Interviewer: The target is a sulfotransferase domain-containing protein from Alphaproteobacteria.

Target sequence: MAISPPFALFVGPTKSGTTWIHAYLEARGDIALPSGMKETFFFDKVYERGVTWYQGLFPGAEDTRLRVEVAPSLFHKPVACERAQEHVPYAKIICTVRDPFDRAVSHYFHYRKRGAPQMSLREMAETYPDVIEAGLYARHAVQWEEAFGSDQVYLMSYQLLREDPEAFCRQLCEILEIDYVAPDPGLSGKQVNAAKVPRNLVAARMVQAVSSGLRRHGAHKVVNTLKHLPIKRWLYSGGAGLTEERREIKQQAVSVSEKMTGDWETFRHREDFPVRNEQMESA

Starting binder: MSERARDLQRRLFEKAMRLKANMTSPEDVLLYNAIEEVLDIVEEKGGEDLLDQHHDEIYDALLR

Backbone model:
Amino acid sequence: MAISPPFALFVGPTKSGTTWIHAYLEARGDIALPSGMKETFFFDKVYERGVTWYQGLFPGAEDTRLRVEVAPSLFHKPVACERAQEHVPYAKIICTVRDPFDRAVSHYFHYRKRGAPQMSLREMAETYPDVIEAGLYARHAVQWEEAFGSDQVYLMSYQLLREDPEAFCRQLCEILEIDYVAPDPGLSGKQVNAAKVPRNLVAARMVQAVSSGLRRHGAHKVVNTLKHLPIKRWLYSGGAGLTEERREIKQQAVSVSEKMTGDWETFRHREDFPVRNEQMESA
Amino acid sequence: MSERARDLQRRLFEKAMRLKANMTSPEDVLLYNAIEEVLDIVEEKGGEDLLDQHHDEIYDALLR
Repeated sequence: MAISPPFALFVGPTKSGTTWIHAYLEARGDIALPSGMKETFFFDKVYERGVTWYQGLFPGAEDTRLRVEVAPSLFHKPVACERAQEHVPYAKIICTVRDPFDRAVSHYFHYRKRGAPQMSLREMAETYPDVIEAGLYARHAVQWEEAFGSDQVYLMSYQLLREDPEAFCRQLCEILEIDYVAPDPGLSGKQVNAAKVPRNLVAARMVQAVSSGLRRHGAHKVVNTLKHLPIKRWLYSGGAGLTEERREIKQQAVSVSEKMTGDWETFRHREDFPVRNEQMESA
Repeated sequence: MSERARDLQRRLFEKAMRLKANMTSPEDVLLYNAIEEVLDIVEEKGGEDLLDQHHDEIYDALLR
């Protein structure tokens, strides 16, 4: 068995809350995440390294903690789904559902903020197709459900995470069969950990760790050192209001991708479509 | 943000995207993750100064 159960795989898609979820699971301290990495790319890009390498990123069978990978790049990758089913057929598969047009806008501005030049949404989607493809929920959720069975695939609401993160985490903990731990209010987007550590000290330690780790064999130690730096703030996109540029890009998303429009119309009429009040049934 | 900081940011982004598309080894994954962590910090308000303050060190560590 490739990973000691229990095991859960968050498949994304990107820009639907997975950074927040990873930070929550990491902050708990009782979850086994991949050693030295947030996302391993094992099922997608580095599969030829072999399952023994992947297994080595997690503790051995004596450790009974839930093992989790948060891998937001996998949702729209059929080959990753096939490989995951082959090696971890018992896994719980978690997908977060966000309005795909809001997701695409968030993805566009994410690349822009990281250094992509200004361009239309169409131009960006031609260069980086995942901006649109990752939001095809009907297409890709069916793939994961066919591979793992609908009882192992869980659709969670991004809207619930945004509006009531405690309720989201209660639902998440029930799915994962772990004790509820309340999320840190800072993870809900008010404060960033950077205010607690001087940024010039963080920067200096990060550069030293990268330089040292890359020169040595232990490149995974570089990532572990970076993981101890201040936690990044999760920002709501599409929150209290729209900038003019955001509105313009959203209008482009609707007109650029009839495929995404049709896919979303199919998906949002599913009986199991996640809504923010799914947790209201408790007594 | 200065022109050289903007140029460094662009180079980091372009390398991260090439790695994401073409990575074949765990060392590529770790380099990708390191670049992504730098870009995450720079993305925060006020983080742009990092690229100016540590330009040569970041360039040598991640782009060379």

Designer: All structures and binding outcomes here are computed predictions, not measurements.

Interviewer: Is the binder mutant p.Pro26Trp/p.Gly47Tyr stronger or weaker than the starting design?

Designer: Stronger, by prediction, so both mutations carry forward. Trp26 keeps proline's contacts with target Arg49 and Trp53 and adds Met37. Tyr47, replacing a barely engaged glycine, lies against target Leu229, Pro230 and Lys232. Either ring could help by burying more surface.

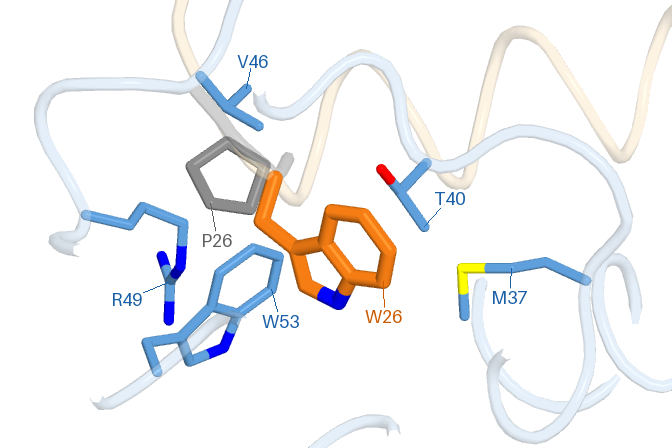
Binder p.Pro26Trp, old side chain gray and new orange, with target Met37, Arg49 and Trp53 in blue. Each close-up shows one of several predicted models, with close polar atoms joined by dashes; the discussion ignores those that don't recur across predictions.

Interviewer: Does p.Lys20Gly/p.Ile41Thr retain, exceed or fall short of the binding of the best design so far?

Designer: It is predicted to fall far short. Binder position 20 loses its backbone hydrogen bond to target Lys45, while Thr41 still meets target Leu226. Glycine may loosen the first helix.

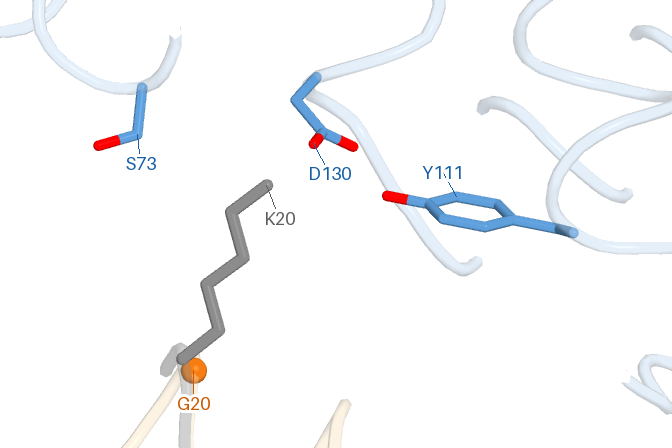
Binder p.Lys20Gly with target Ser73, Tyr111 and Asp130.

Interviewer: Does p.Arg10Leu/p.Trp26Asp/p.Glu37Gln lose affinity?

Designer: Yes, predicted affinity drops sharply. Asp26 forms a salt bridge with target Arg49 but abandons Met37 and Trp53, suggesting that charge cannot replace the ring's packing. Binder position 10 stays peripheral, and Gln37 gains contact with target Leu226 and Lys227.

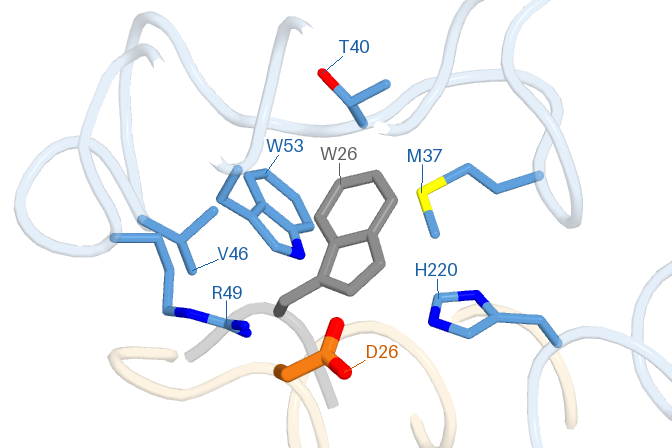
Binder p.Trp26Asp with target Met37, Arg49 and Trp53.

Interviewer: Is p.Gln9Tyr/p.Asn33Gln/p.Tyr47Gly stronger or weaker?

Designer: Much weaker, as modelled. Tyr9 keeps the hydrogen bond to target Lys113, and Gln33 adds one to target Glu39. Gly47 gives up target Leu229, Pro230 and Lys232, a plausible cause, though it is not isolated.

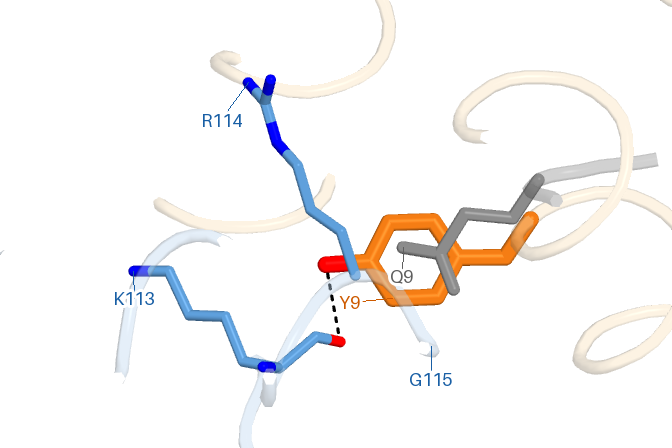
Binder p.Gln9Tyr with target Lys113, Arg114 and Gly115.

Interviewer: Does p.Phe13Asp/p.Val29Met/p.Glu44Met match, beat or trail the best design so far?

Designer: It trails badly in the prediction. Phe13 nestled among target Tyr111, Arg114, Gly115, Ala116 and Tyr128, whereas aspartate reaches only Arg114. Both methionines find contacts, but these apparently cannot offset the lost aromatic packing.

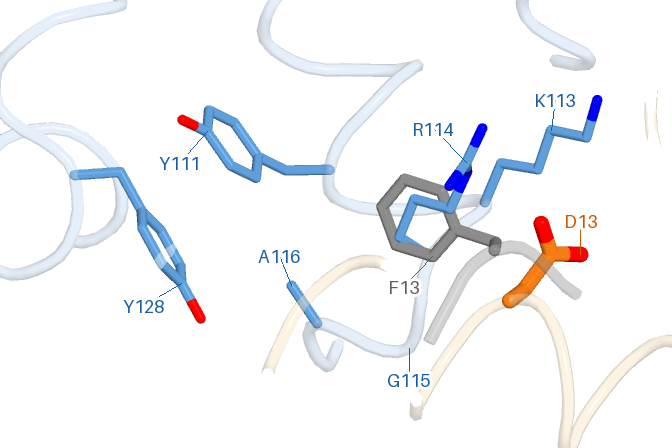
Binder p.Phe13Asp with target Tyr111, Arg114 and Tyr128.

Interviewer: Does p.Asp40His/p.Ile41Trp cost affinity?

Designer: No, computed affinity is about the same, and without a gain neither mutation is kept. His40 loses the salt bridge to target Arg114, while Trp41 trades target Leu226 for Val202, Met206 and Leu229. The effects may cancel.

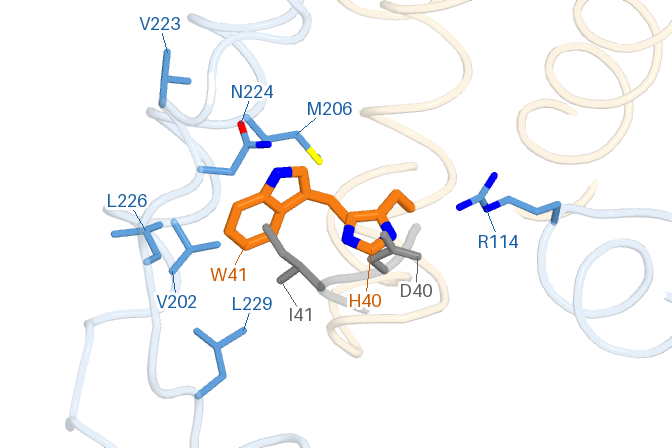
Binder p.Asp40His/p.Ile41Trp with target Arg114, Val202, Met206 and Leu229.

Interviewer: Is p.Met23Tyr/p.Thr24Glu a stronger or weaker binder?

Designer: Far weaker, the prediction says. In the binder's loop, Met23 touched target Phe41 and Lys45; tyrosine keeps only Lys45, and Glu24 finds no lasting partner. Flexible methionine may fit where a rigid ring cannot.

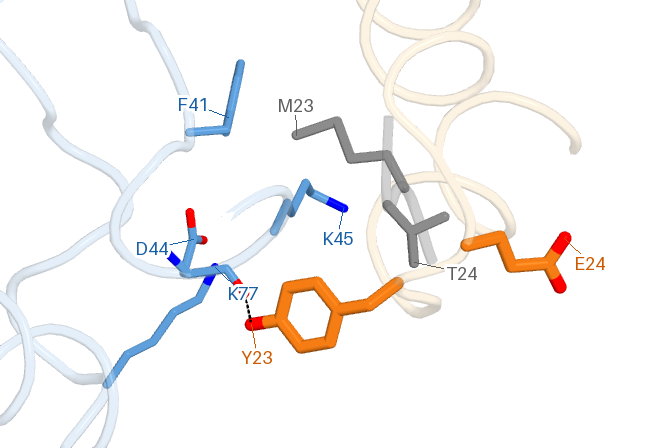
Binder p.Met23Tyr/p.Thr24Glu with target Phe41 and Lys45.

Interviewer: Does p.Glu36Lys/p.Glu44Asp retain, exceed or fall short of the current binding?

Designer: It is expected to fall short. Glu36 paired with target Arg114, and lysine puts a like charge there. That repulsion probably outweighs the new salt bridge from Asp44 to target Arg233.

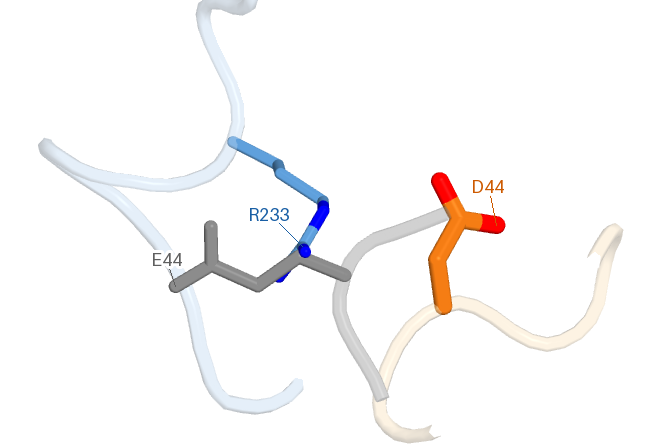
Binder p.Glu44Asp with target Arg233, the old binder overlaid on the new pose.

Interviewer: Does p.Asn33Gln/p.Glu48Gln/p.Ala61Gln lose affinity?

Designer: No, it gains predicted affinity, and all three mutations carry forward. Gln33 hydrogen-bonds to the backbone of target Glu39, and Gln61, on the third helix, reaches target Val210 and Leu214; their shorter predecessors hardly made contact. Gln48 loses a salt bridge to target Arg233. The binder also resettles, pairing its Glu37 with target Arg205, so no single mutation gets the credit.

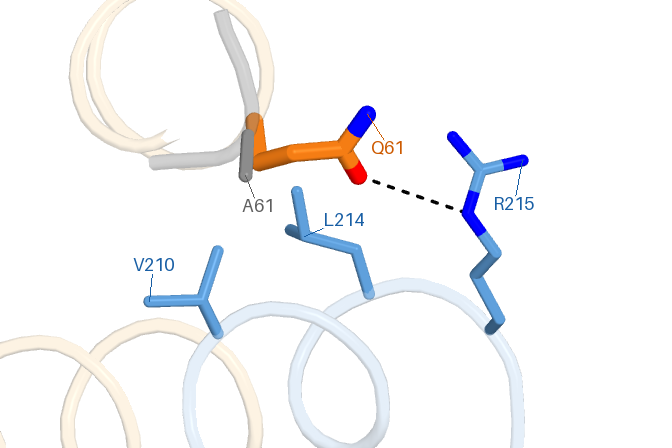
Binder p.Ala61Gln with target Val210, Leu214 and Arg215, the old binder overlaid on the new pose.

Interviewer: Is p.Phe13Met/p.Glu43Met stronger or weaker than this new design?

Designer: Much weaker, as computed. Met13 loses target Tyr111, Ala116 and Tyr128, and Met43 exchanges a salt bridge with target Arg114 for contact with Lys113. Hydrophobicity alone may be insufficient at binder position 13, though the lost charge could also matter.

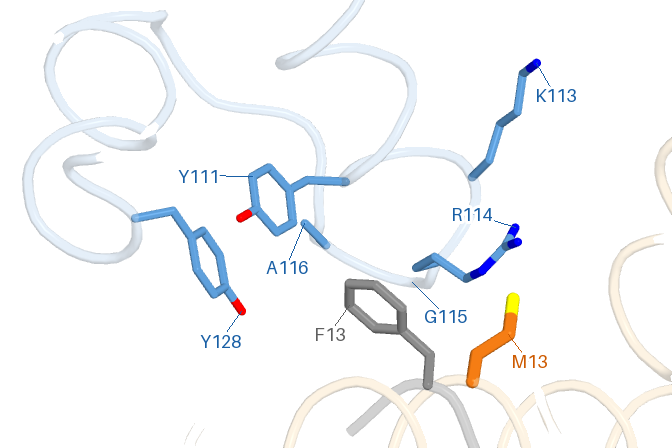
Binder p.Phe13Met with target Tyr111, Arg114 and Tyr128.

Interviewer: Does p.Leu50Lys/p.Gln53Ile match, beat or trail the best design so far?

Designer: It trails in predicted binding. Leu50 rested against target Ala203 and Met206, a nonpolar patch that probably suits lysine poorly. In the shifted pose Lys50 meets target Leu229 instead, and Ile53 has no consistent contact.

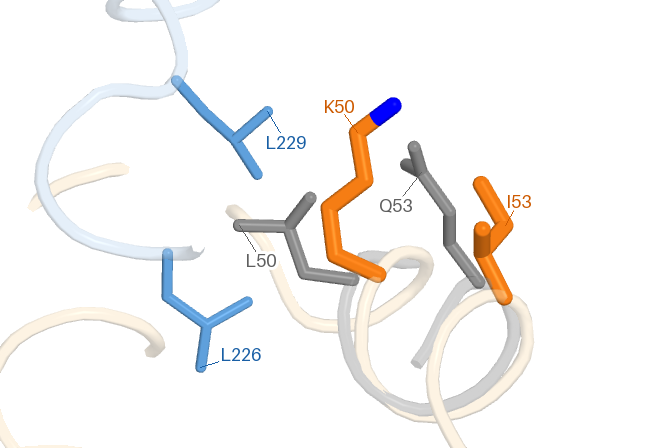
Binder p.Leu50Lys/p.Gln53Ile with target Leu226 and Leu229, the old binder overlaid on the new pose.

Interviewer: Does p.Met23Glu/p.Trp26Phe give up affinity?

Designer: Yes, the predicted loss is large. Phe26 keeps tryptophan's partners, so suspicion falls on Glu23. It loses target Phe41 and sits near the negative target Glu48, despite forming a salt bridge with target Arg83.

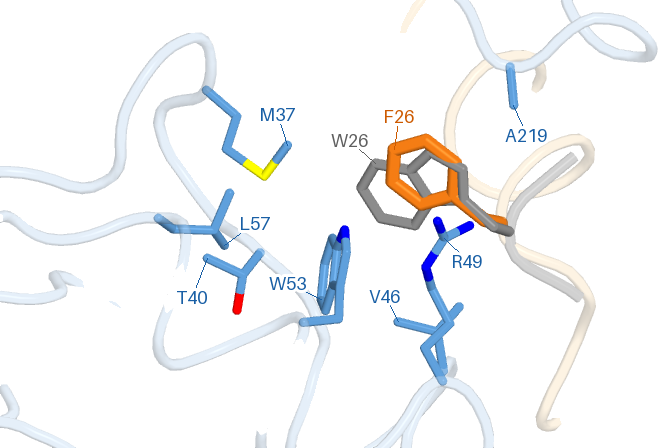
Binder p.Trp26Phe with target Met37, Arg49 and Trp53.

Interviewer: Is p.Gln9Arg/p.Ala21Asp/p.Glu44Asp stronger or weaker?

Designer: Neither; it is modelled about on par and is not kept. Arg9 and Asp21 preserve the hydrogen bonds to target Lys113 and Lys45, respectively. Asp44 lets go of target Ile231 and Lys232, apparently at little cost.

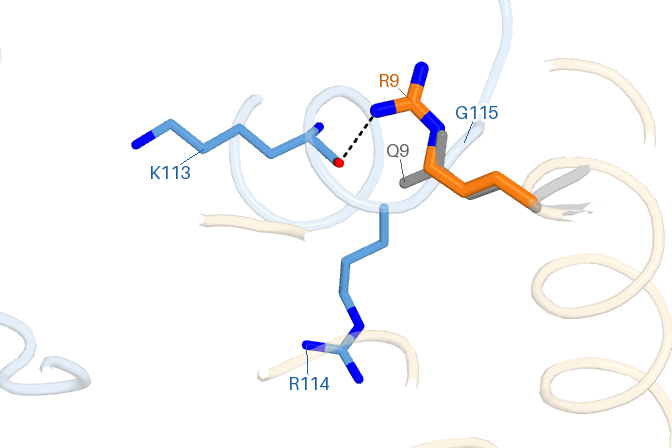
Binder p.Gln9Arg with target Lys113, Arg114 and Gly115.

Interviewer: Does p.Glu37Arg/p.Glu44Asp retain, exceed or fall short of the current binding?

Designer: It roughly retains it, by prediction, and is not adopted. Arg37 still touches target Ala209 but loses the salt bridge to Arg205, and Asp44 again disengages. Both lost interactions seem dispensable.

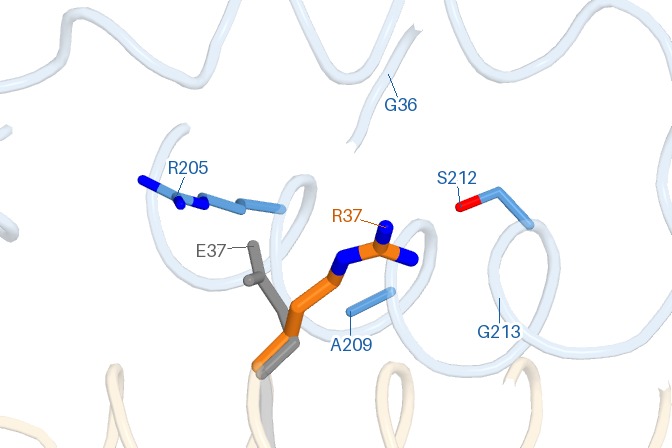
Binder p.Glu37Arg with target Arg205 and Ala209.

Interviewer: Does p.Met23Trp/p.Glu37Gln lose affinity?

Designer: Yes, a great deal in the prediction. Trp23 loses target Phe41, and binder Ala21 loses its hydrogen bond to target Lys45. Gln37 drops the bridge to target Arg205, but that loss was just tolerated, which points toward Trp23.

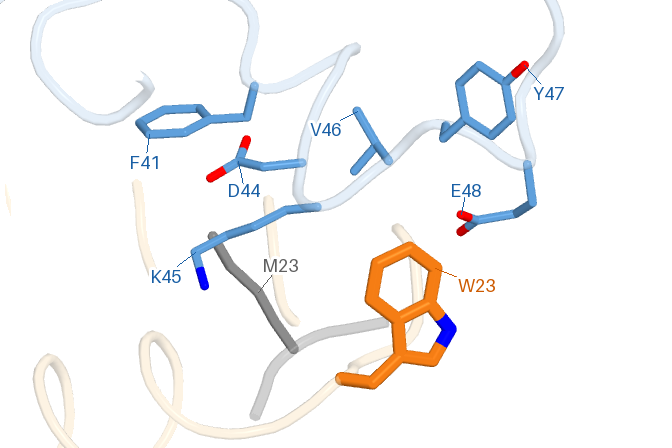
Binder p.Met23Trp with target Phe41 and Lys45.

Interviewer: Is p.Lys20Trp/p.Glu36Tyr/p.Leu39Trp stronger or weaker?

Designer: Far weaker, as modelled. Trp20 gains packing but forfeits the salt bridge to target Asp130. Tyr36 loses both the salt bridge and the hydrogen bond to target Arg114, which Trp39 touches as leucine did. Bulk seems a poor substitute for these charge pairs.

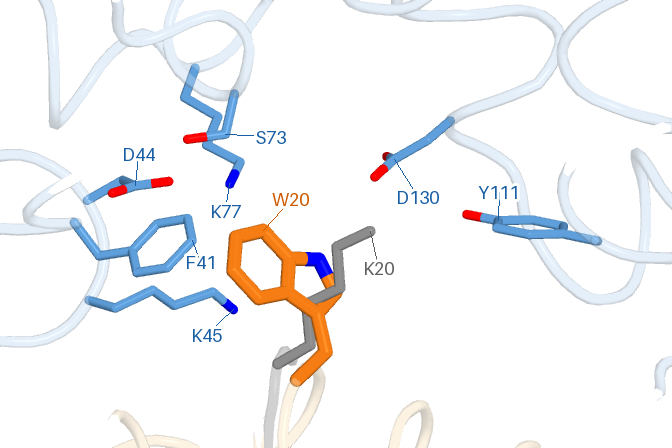
Binder p.Lys20Trp with target Phe41, Lys45, Ser73 and Asp130.

Interviewer: Which design is best overall?

Designer: The one carrying p.Pro26Trp/p.Asn33Gln/p.Gly47Tyr/p.Glu48Gln/p.Ala61Gln. It is predicted to bind far better than the start, with a confidently modelled interface.

Final sequence: MSERARDLQRRLFEKAMRLKANMTSWEDVLLYQAIEEVLDIVEEKGYQDLLDQHHDEIYDQLLR

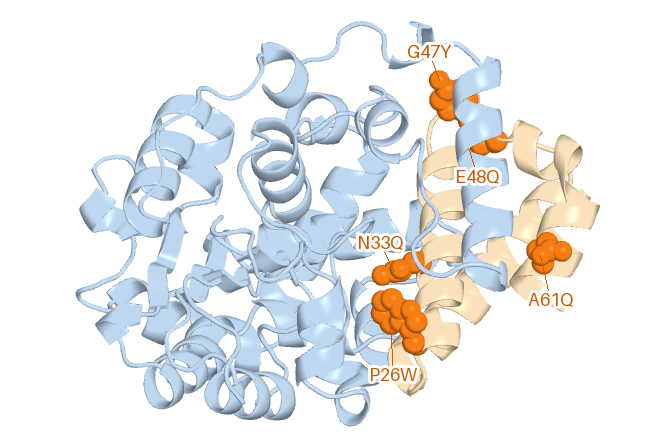
The final complex, target pale blue and binder pale orange, with side chains that differ from the start as orange spheres.

Interviewer: What does this target want from a binder?

Designer: The mutations came in groups, so individual roles are inferred. The predictions favor aromatic rings at binder positions 13, 26 and 47: phenylalanine against target Tyr111 and Tyr128, tryptophan against target Met37, Arg49 and Trp53, and tyrosine against target Val202 and Ile231 in the final pose. They favor binder Met23 on target Phe41, and binder Leu50 on target Ala203 and Met206.

Among polar residues, they favor binder Lys20 opposite target Asp130, and the binder's acidic Glu36, Asp40 and Glu43 around target Arg114. Glutamines at binder positions 33 and 61 may add useful reach, while positions 37 and 44 tolerate some change.

On the binder, the predictions argue against removing those rings, putting a ring or an acid at position 23, placing a positive charge at 36 or 50, and replacing Lys20 with glycine or tryptophan.